The target is a bacterial addiction module toxin of the HicA family.

Target sequence: MGRKLRGISGQEAIEAFKKFGYSQRKGKGSHVNLVKPGSNRLTIPLHTELSVGLLANEIKKAGLTVEEFQELLGR

Starting nanobody, numbered sequentially along the chain: EVQLVESGGGLVQAGGSLRLFCAASGFTFSNDIVAWLRQAPGKRREWVALINTIGRIFYADSVKDRFTISRDNAKNTVSLQMNSLKPEDTAIYFCARIDSSNRFLWGQGTQVTVSS

Predicted structure:
Amino acid sequence: MGRKLRGISGQEAIEAFKKFGYSQRKGKGSHVNLVKPGSNRLTIPLHTELSVGLLANEIKKAGLTVEEFQELLGR
Amino acid sequence: EVQLVESGGGLVQAGGSLRLFCAASGFTFSNDIVAWLRQAPGKRREWVALINTIGRIFYADSVKDRFTISRDNAKNTVSLQMNSLKPEDTAIYFCARIDSSNRFLWGQGTQVTVSS
């Protein structure tokens, strides 16, 4: 984990994952599920700032490095 | 050999247009994710336009309504039409392909310079 994942909101992460081909599905409570055929399901809370550990784990589940994820992040 | 080759860069006056091309060799774009990114001097590389695996198109807010990404499967190319260019669009523009294993393949980049 690094400073590269600080300050990222749930919505920003969802939009980045959509660029990687995930589709949004309604999750439990204030969470969103992201699905992509052949890939692990992701679960993203709609927080104004995600835990760095949580986001890093979801990036790993997607089969991405942090650097790859950041290329398509909206910043 | 698998590679991407960008072309179409150059010098253009503000308000003008350019069309960039990205040609794949050694593979077929098919349903791969294809993105255009740019890097201005002293700044981080930023994505500007992308077609994802399900054909959905994304634009960065700074280029929305001015840039258009297109895929031509018959020619195995992706293009970026850039209209209403501004000096702030000056950058090296990179084409990238992201395969089903989420591996990035990068072109070497093409310079776009927009003069005022």
């Amino acid at each position: 984990m690094g400073r590269k994942l600080r300050g990222i909101s749930g919505q920003e992460a969802i939009e980045a994952f959509k660029k990687f081909g995930y589709s949004q599905r309604k999750g439990k409570g204030s969470h969103v599920n992201l699905v992509k055929p052949g890939s692990n399901r992701l679960t993203i809370p709609l927080h104004t700032e995600l835990s760095v550990g949580l986001l890093a784990n979801e990036i790993k589940k997607a089969g991405l490095t942090v650097e790859e994820f950041q290329e398509l992040l909206g910043r | 050999e698998v590679q991407l080759v960008e072309s179409g860069g150059g010098l253009v006056q503000a308000g003008g247009s350019l069309r960039l091309f990205c040609a794949a060799s050694g593979f077929t774009f098919s349903n791969d994710i294809v993105a255009w990114l740019r890097q201005a001097p002293g700044k981080r590389r930023e994505w500007v336009a992308l077609i994802n695996t399900i054909g959905r198109i994304f634009y960065a807010d700074s280029v929305k309504d001015r840039f258009t990404i297109s895929r031509d499967n018959a020619k195995n190319t992706v293009s970026l039409q850039m209209n209403s260019l501004k000096p702030e669009d000056t950058a090296i523009y990179f084409c990238a392909r992201i395969d089903s294993s989420n591996r990035f393949l990068w072109g070497q980049g093409t310079q776009v310079t927009v003069s005022s």

All structures and binding changes described here are computational predictions, not experimental observations.

The first mutant carries N52H in CDR2, where the asparagine hydrogen-bonds to the backbone of target K18 and rests against K19. The substitution yields a much looser predicted binder than the parent, our running best. No reliable pose emerges, so I can only suspect that histidine fails to reproduce the backbone bond in this setting.

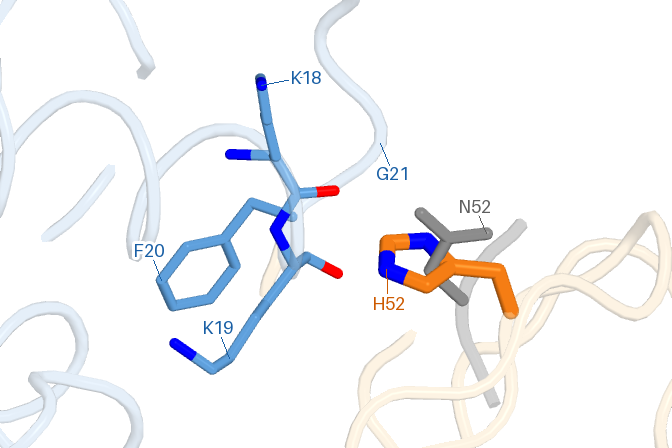
N52H laid onto the parent's pose near target K18, K19, F20 and G21, with the old side chain gray, the new one orange and target residues blue. The close-ups each come from a single predicted structure, whose polar contacts are dashed; some don't hold up in repeat predictions, and the text doesn't count them.

Next is A35W, at a CDR1 alanine with no consistent target contact. Its predicted affinity comes out far behind the parent's. The binding mode is uncertain, but tryptophan is probably too large for the space available.

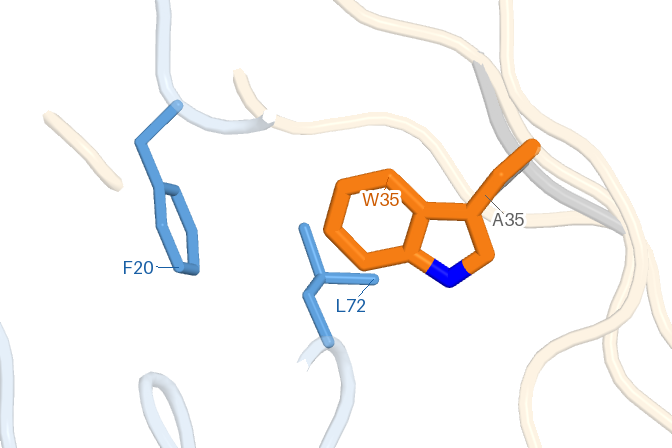
A35W superimposed on the parent's pose, with target F20 and L72.

I33L alters the CDR1 residue lying against target F20. This mutant is predicted to be strongly affinity-lowering, and it cannot be placed with confidence. Leucine is about as large and greasy as isoleucine, which suggests that the exact shape matters here.

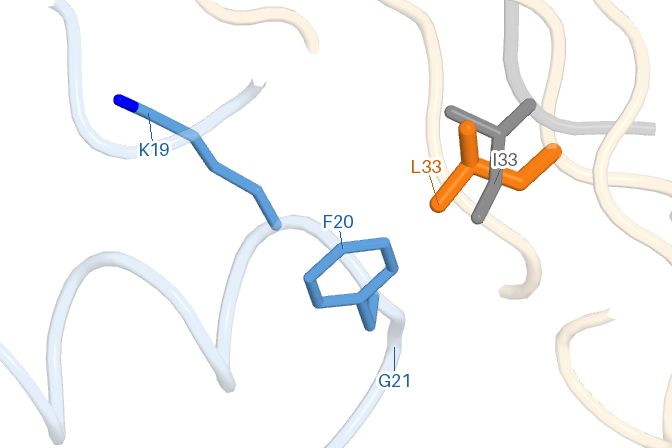
I33L beside target K19, F20 and G21.

T53N and R56T come together in CDR2, where T53 grazes target G21 and R56 sits near the likewise positive target K18. The double mutant outperforms the parent in predicted binding and takes its place. N53 still only grazes G21, and T56 has no steady partner, but binder L37 now meets target E71 and binder N102 hydrogen-bonds to target K36. Relief of charge repulsion is a plausible reason, though neither substitution can be credited alone.

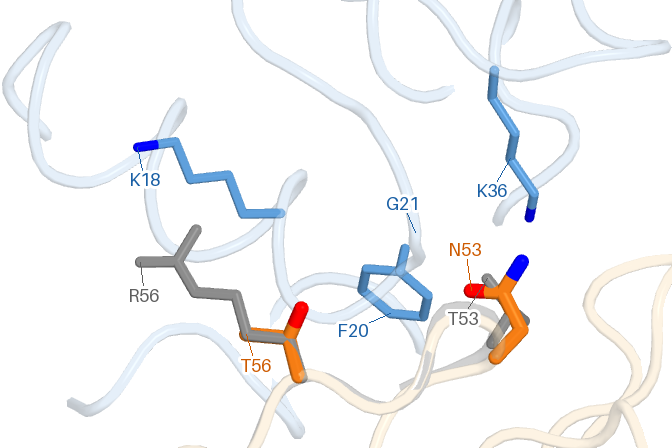
T53N and R56T with target K18, F20, G21 and K36.

On this background, I33D puts a carboxylate in place of the isoleucine touching target F20. With that change, the parent is expected to remain by far the better binder. There is no trustworthy pose, but a charge against a phenyl ring would presumably cost both packing and hydration.

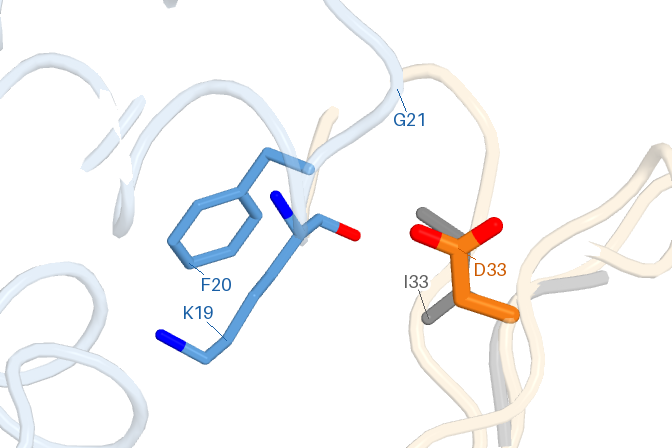
I33D overlaid on the parent's pose, near target K19, F20 and G21.

F58N replaces the CDR2 ring that lies along target K18 and K19. It gives a far weaker binder in the model, with no settled placement. Lysines have long hydrocarbon stems, which a small amide probably cannot cover as an aromatic ring does.

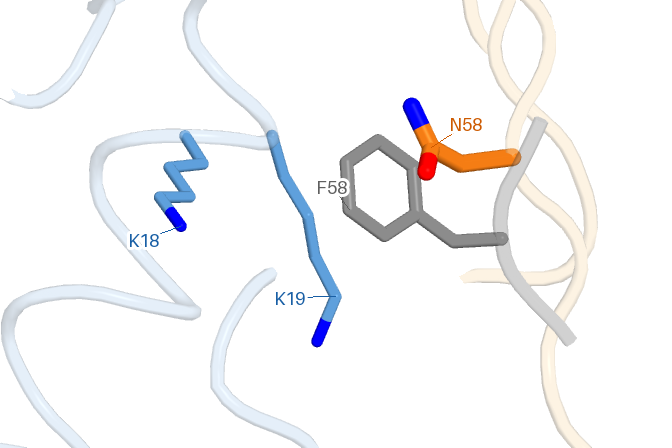
F58N next to target K18 and K19.

F104L changes a CDR3 residue contacting target F20, E68 and E71. Set against the parent, its computed affinity falls far behind. Leucine retains only E68. Binder L37 shifts from target E71 to L72, and that target leucine gains binder I98 while losing L50. The phenyl ring seems to bridge target residues that leucine cannot span.

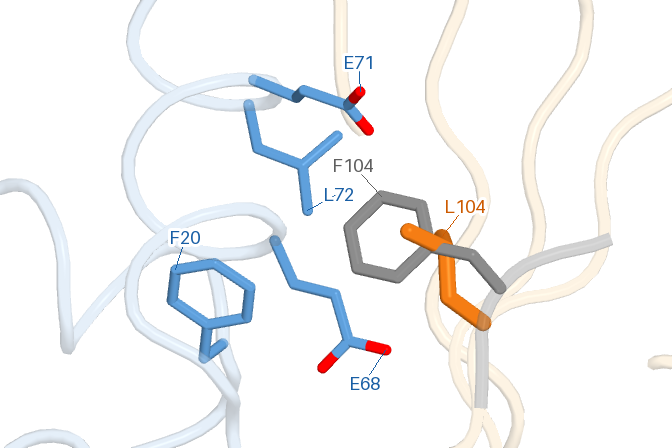
F104L among target F20, E68, E71 and L72.

The next mutant pairs L50K with N102I. In CDR2, L50 touches target K19 and L72; in CDR3, N102 hydrogen-bonds to target K36 and the A62 backbone while leaning on L64. The pair is predicted to lower affinity sharply, and no dependable pose results. A new positive charge near K19 and the loss of the amide could each hurt, but their effects cannot be separated here.

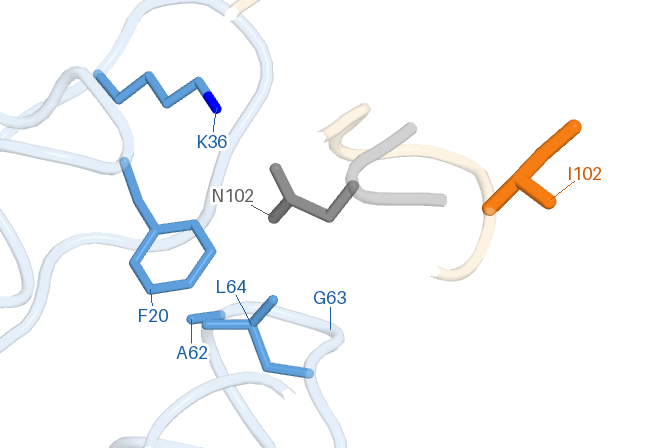
N102I laid onto the parent's pose, with target F20, K36, A62, G63 and L64.

A35I enlarges the alanine that, in the current parent, just brushes target L72. In predicted binding, it underperforms the parent by a wide margin. Isoleucine does pack against L72, but binder F104 loses target E71. As with tryptophan, I suspect that extra bulk disturbs the surrounding fit, so the added contact brings no net benefit.

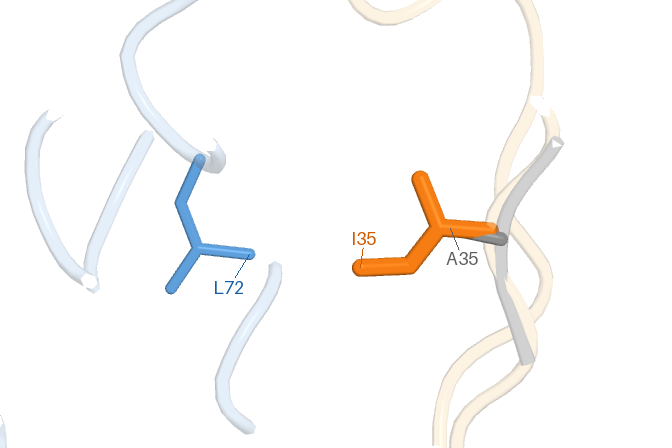
A35I beside target L72.

N102T changes only the asparagine that engages target K36, A62 and L64. If it is made, the parent is predicted to stay much the stronger binder. Threonine holds no steady contact. Binder S100 picks up target F20 and binder R103 forms a salt bridge with target E68, but binder L37 loses target E71, and binder W47 and L50 both lose target L72. The amide's hydrogen bonds apparently help position the whole binding face.

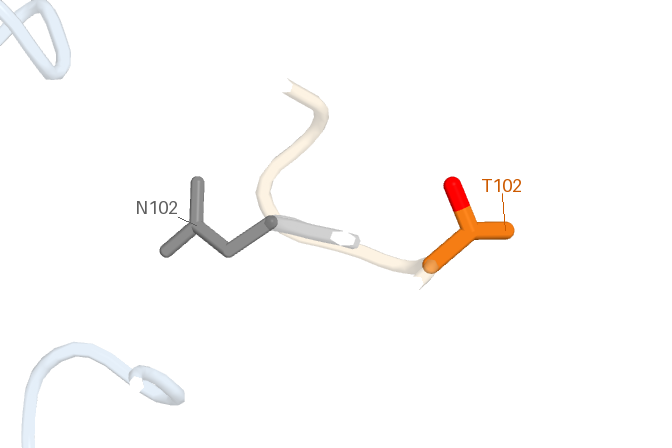
N102T with the parent laid onto the new pose, and no target residue near enough to draw.

N52Y replaces the asparagine bonded to the backbone of target K18. The result is a much looser modelled binder, without a convincing pose. Tyrosine's hydroxyl probably lies too far out to take over that bond.

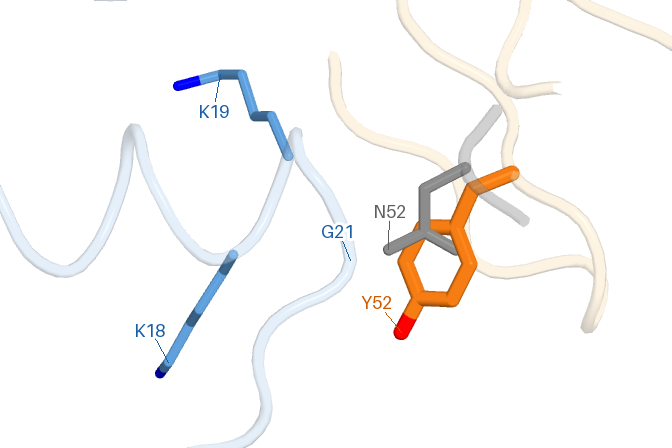
N52Y superimposed on the parent's pose, with target K18, K19 and G21.

N52L exchanges the same backbone-binding asparagine for a nonpolar residue of similar size. Its predicted affinity comes out far below the parent's, and its placement is again uncertain. Leucine's side chain cannot donate a hydrogen bond, which points to a need for polarity here.

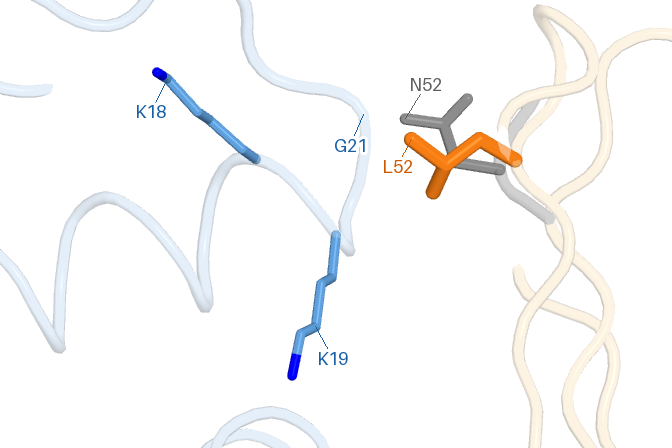
N52L near target K18, K19 and G21.

F58Y adds a hydroxyl to the ring resting on target K18 and K19. This mutant is predicted to be affinity-enhancing and becomes the parent. Y58 keeps only K19, binder N52 loses its bond to the target K18 backbone, and binder N102 gains one to target Y22. The ring likely preserves packing that asparagine could not supply while the binder settles a little differently, though the contacts show no direct role for the hydroxyl.

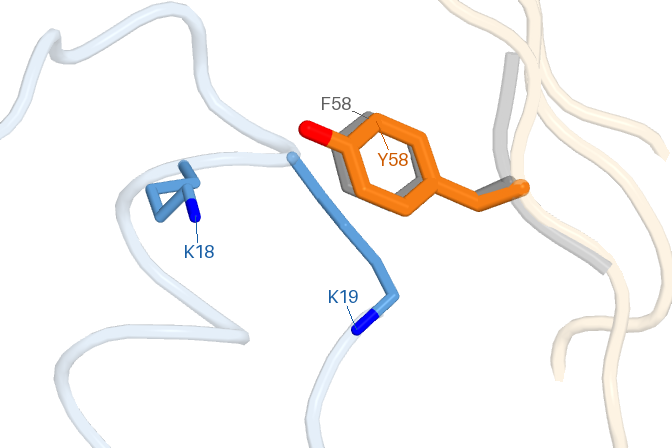
F58Y alongside target K18 and K19.

N53D puts a negative charge on the CDR2 residue that skims target G21. In the model, it binds far less well than the parent. Aspartate makes only glancing contact with target G21 and K36. A nearby lysine might have welcomed the charge, and these contacts do not explain the loss.

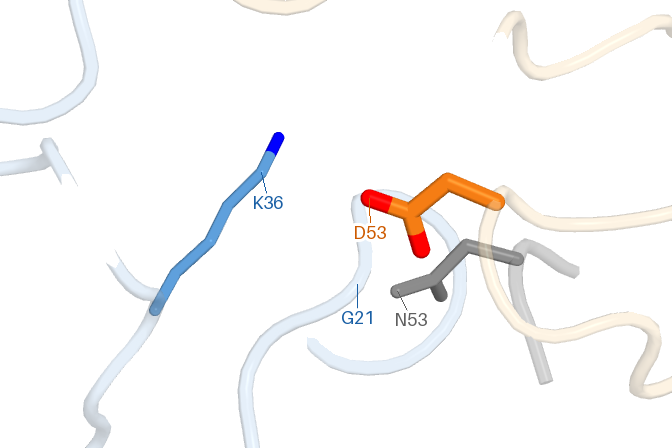
N53D with target G21 and K36.

N52H now comes up in a parent carrying T53N, R56T and F58Y, where N52 only brushes target K18. With this substitution, the parent is expected to be outperformed as a binder, and the histidine is carried forward. H52 hydrogen-bonds to the backbones of target K18 and K19 and packs against K19. The same change was strongly disfavored at the start. Presumably the intervening substitutions position CDR2 so that the imidazole can reach both backbone groups, and there is no longer an asparagine bond to sacrifice.

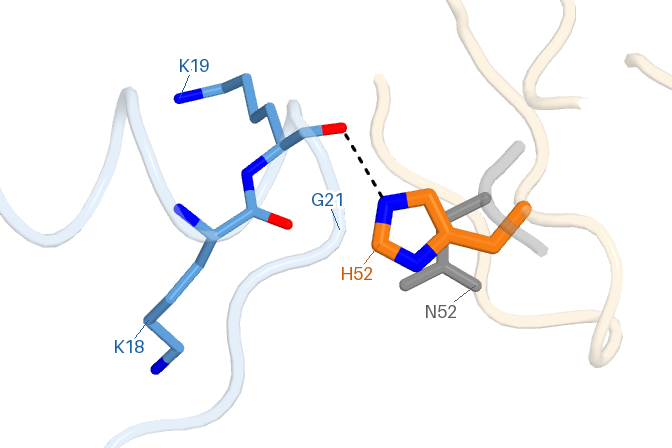
N52H beside target K18, K19 and G21.

F104I puts a branched aliphatic residue in place of the ring spanning target F20, E68 and E71. It yields a looser predicted binder than the parent. Like leucine, isoleucine keeps only E68, and binder H52 also loses its packing against target K19. Hydrophobicity alone seems unable to replace the ring's reach.

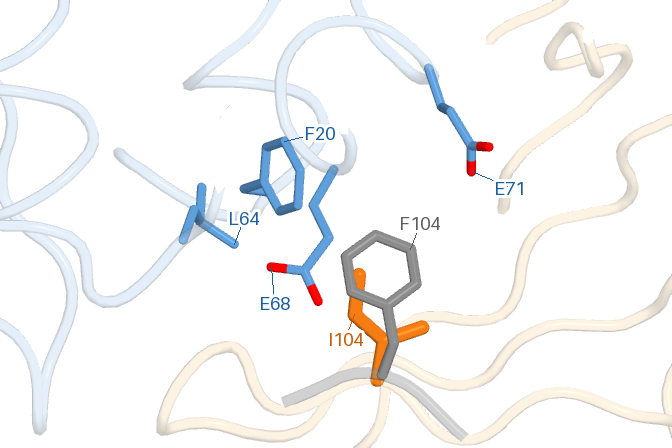
F104I among target F20, L64, E68 and E71.

The best design overall carries N52H, T53N, R56T and F58Y. It is predicted to bind far better than the starting nanobody, through a confidently modelled interface.

Final sequence: EVQLVESGGGLVQAGGSLRLFCAASGFTFSNDIVAWLRQAPGKRREWVALIHNIGTIYYADSVKDRFTISRDNAKNTVSLQMNSLKPEDTAIYFCARIDSSNRFLWGQGTQVTVSS

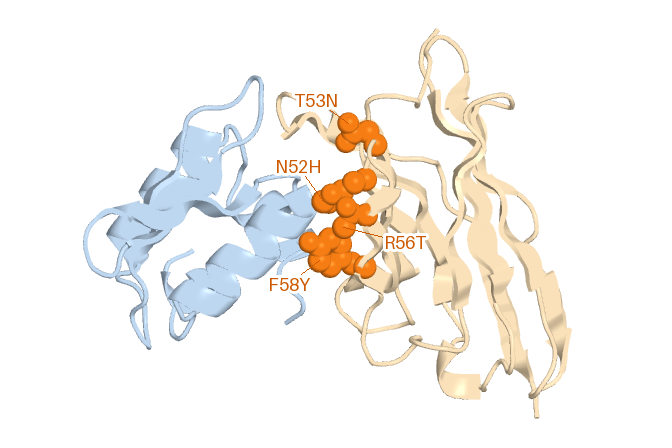
The whole final complex, with the target pale blue, the binder pale orange and the side chains that differ from the start as orange spheres.

The predictions favor a binder that fits closely around target F20 and the helix bearing E68, E71 and L72. Binder I33, I98 and F104 cover F20, while W47 and L50 lie against target K19 and L72. Target E71 receives packing from binder L37, F104 and W106 and a salt bridge from R45. Among the residues tried, the binder does best with isoleucine at 33, a small alanine at 35 and an aromatic ring at 104.

Around that core, the predictions favor well-placed hydrogen bonds: binder N102 to target Y22, K36 and the A62 backbone, and a compact donor at binder position 52 for the backbone of target K18 and K19. Histidine serves there in the background containing N53, T56 and Y58, but not in the starting one. Position 58 wants an aromatic ring against K19, preferably tyrosine.

They disfavor added bulk at 35, leucine or aspartate at 33, aliphatic replacements at 104, leucine or tyrosine at 52, aspartate at 53 and loss of the amide at 102. Positive charge near target K18 and K19 also looks best avoided, although that inference rests only on double mutants.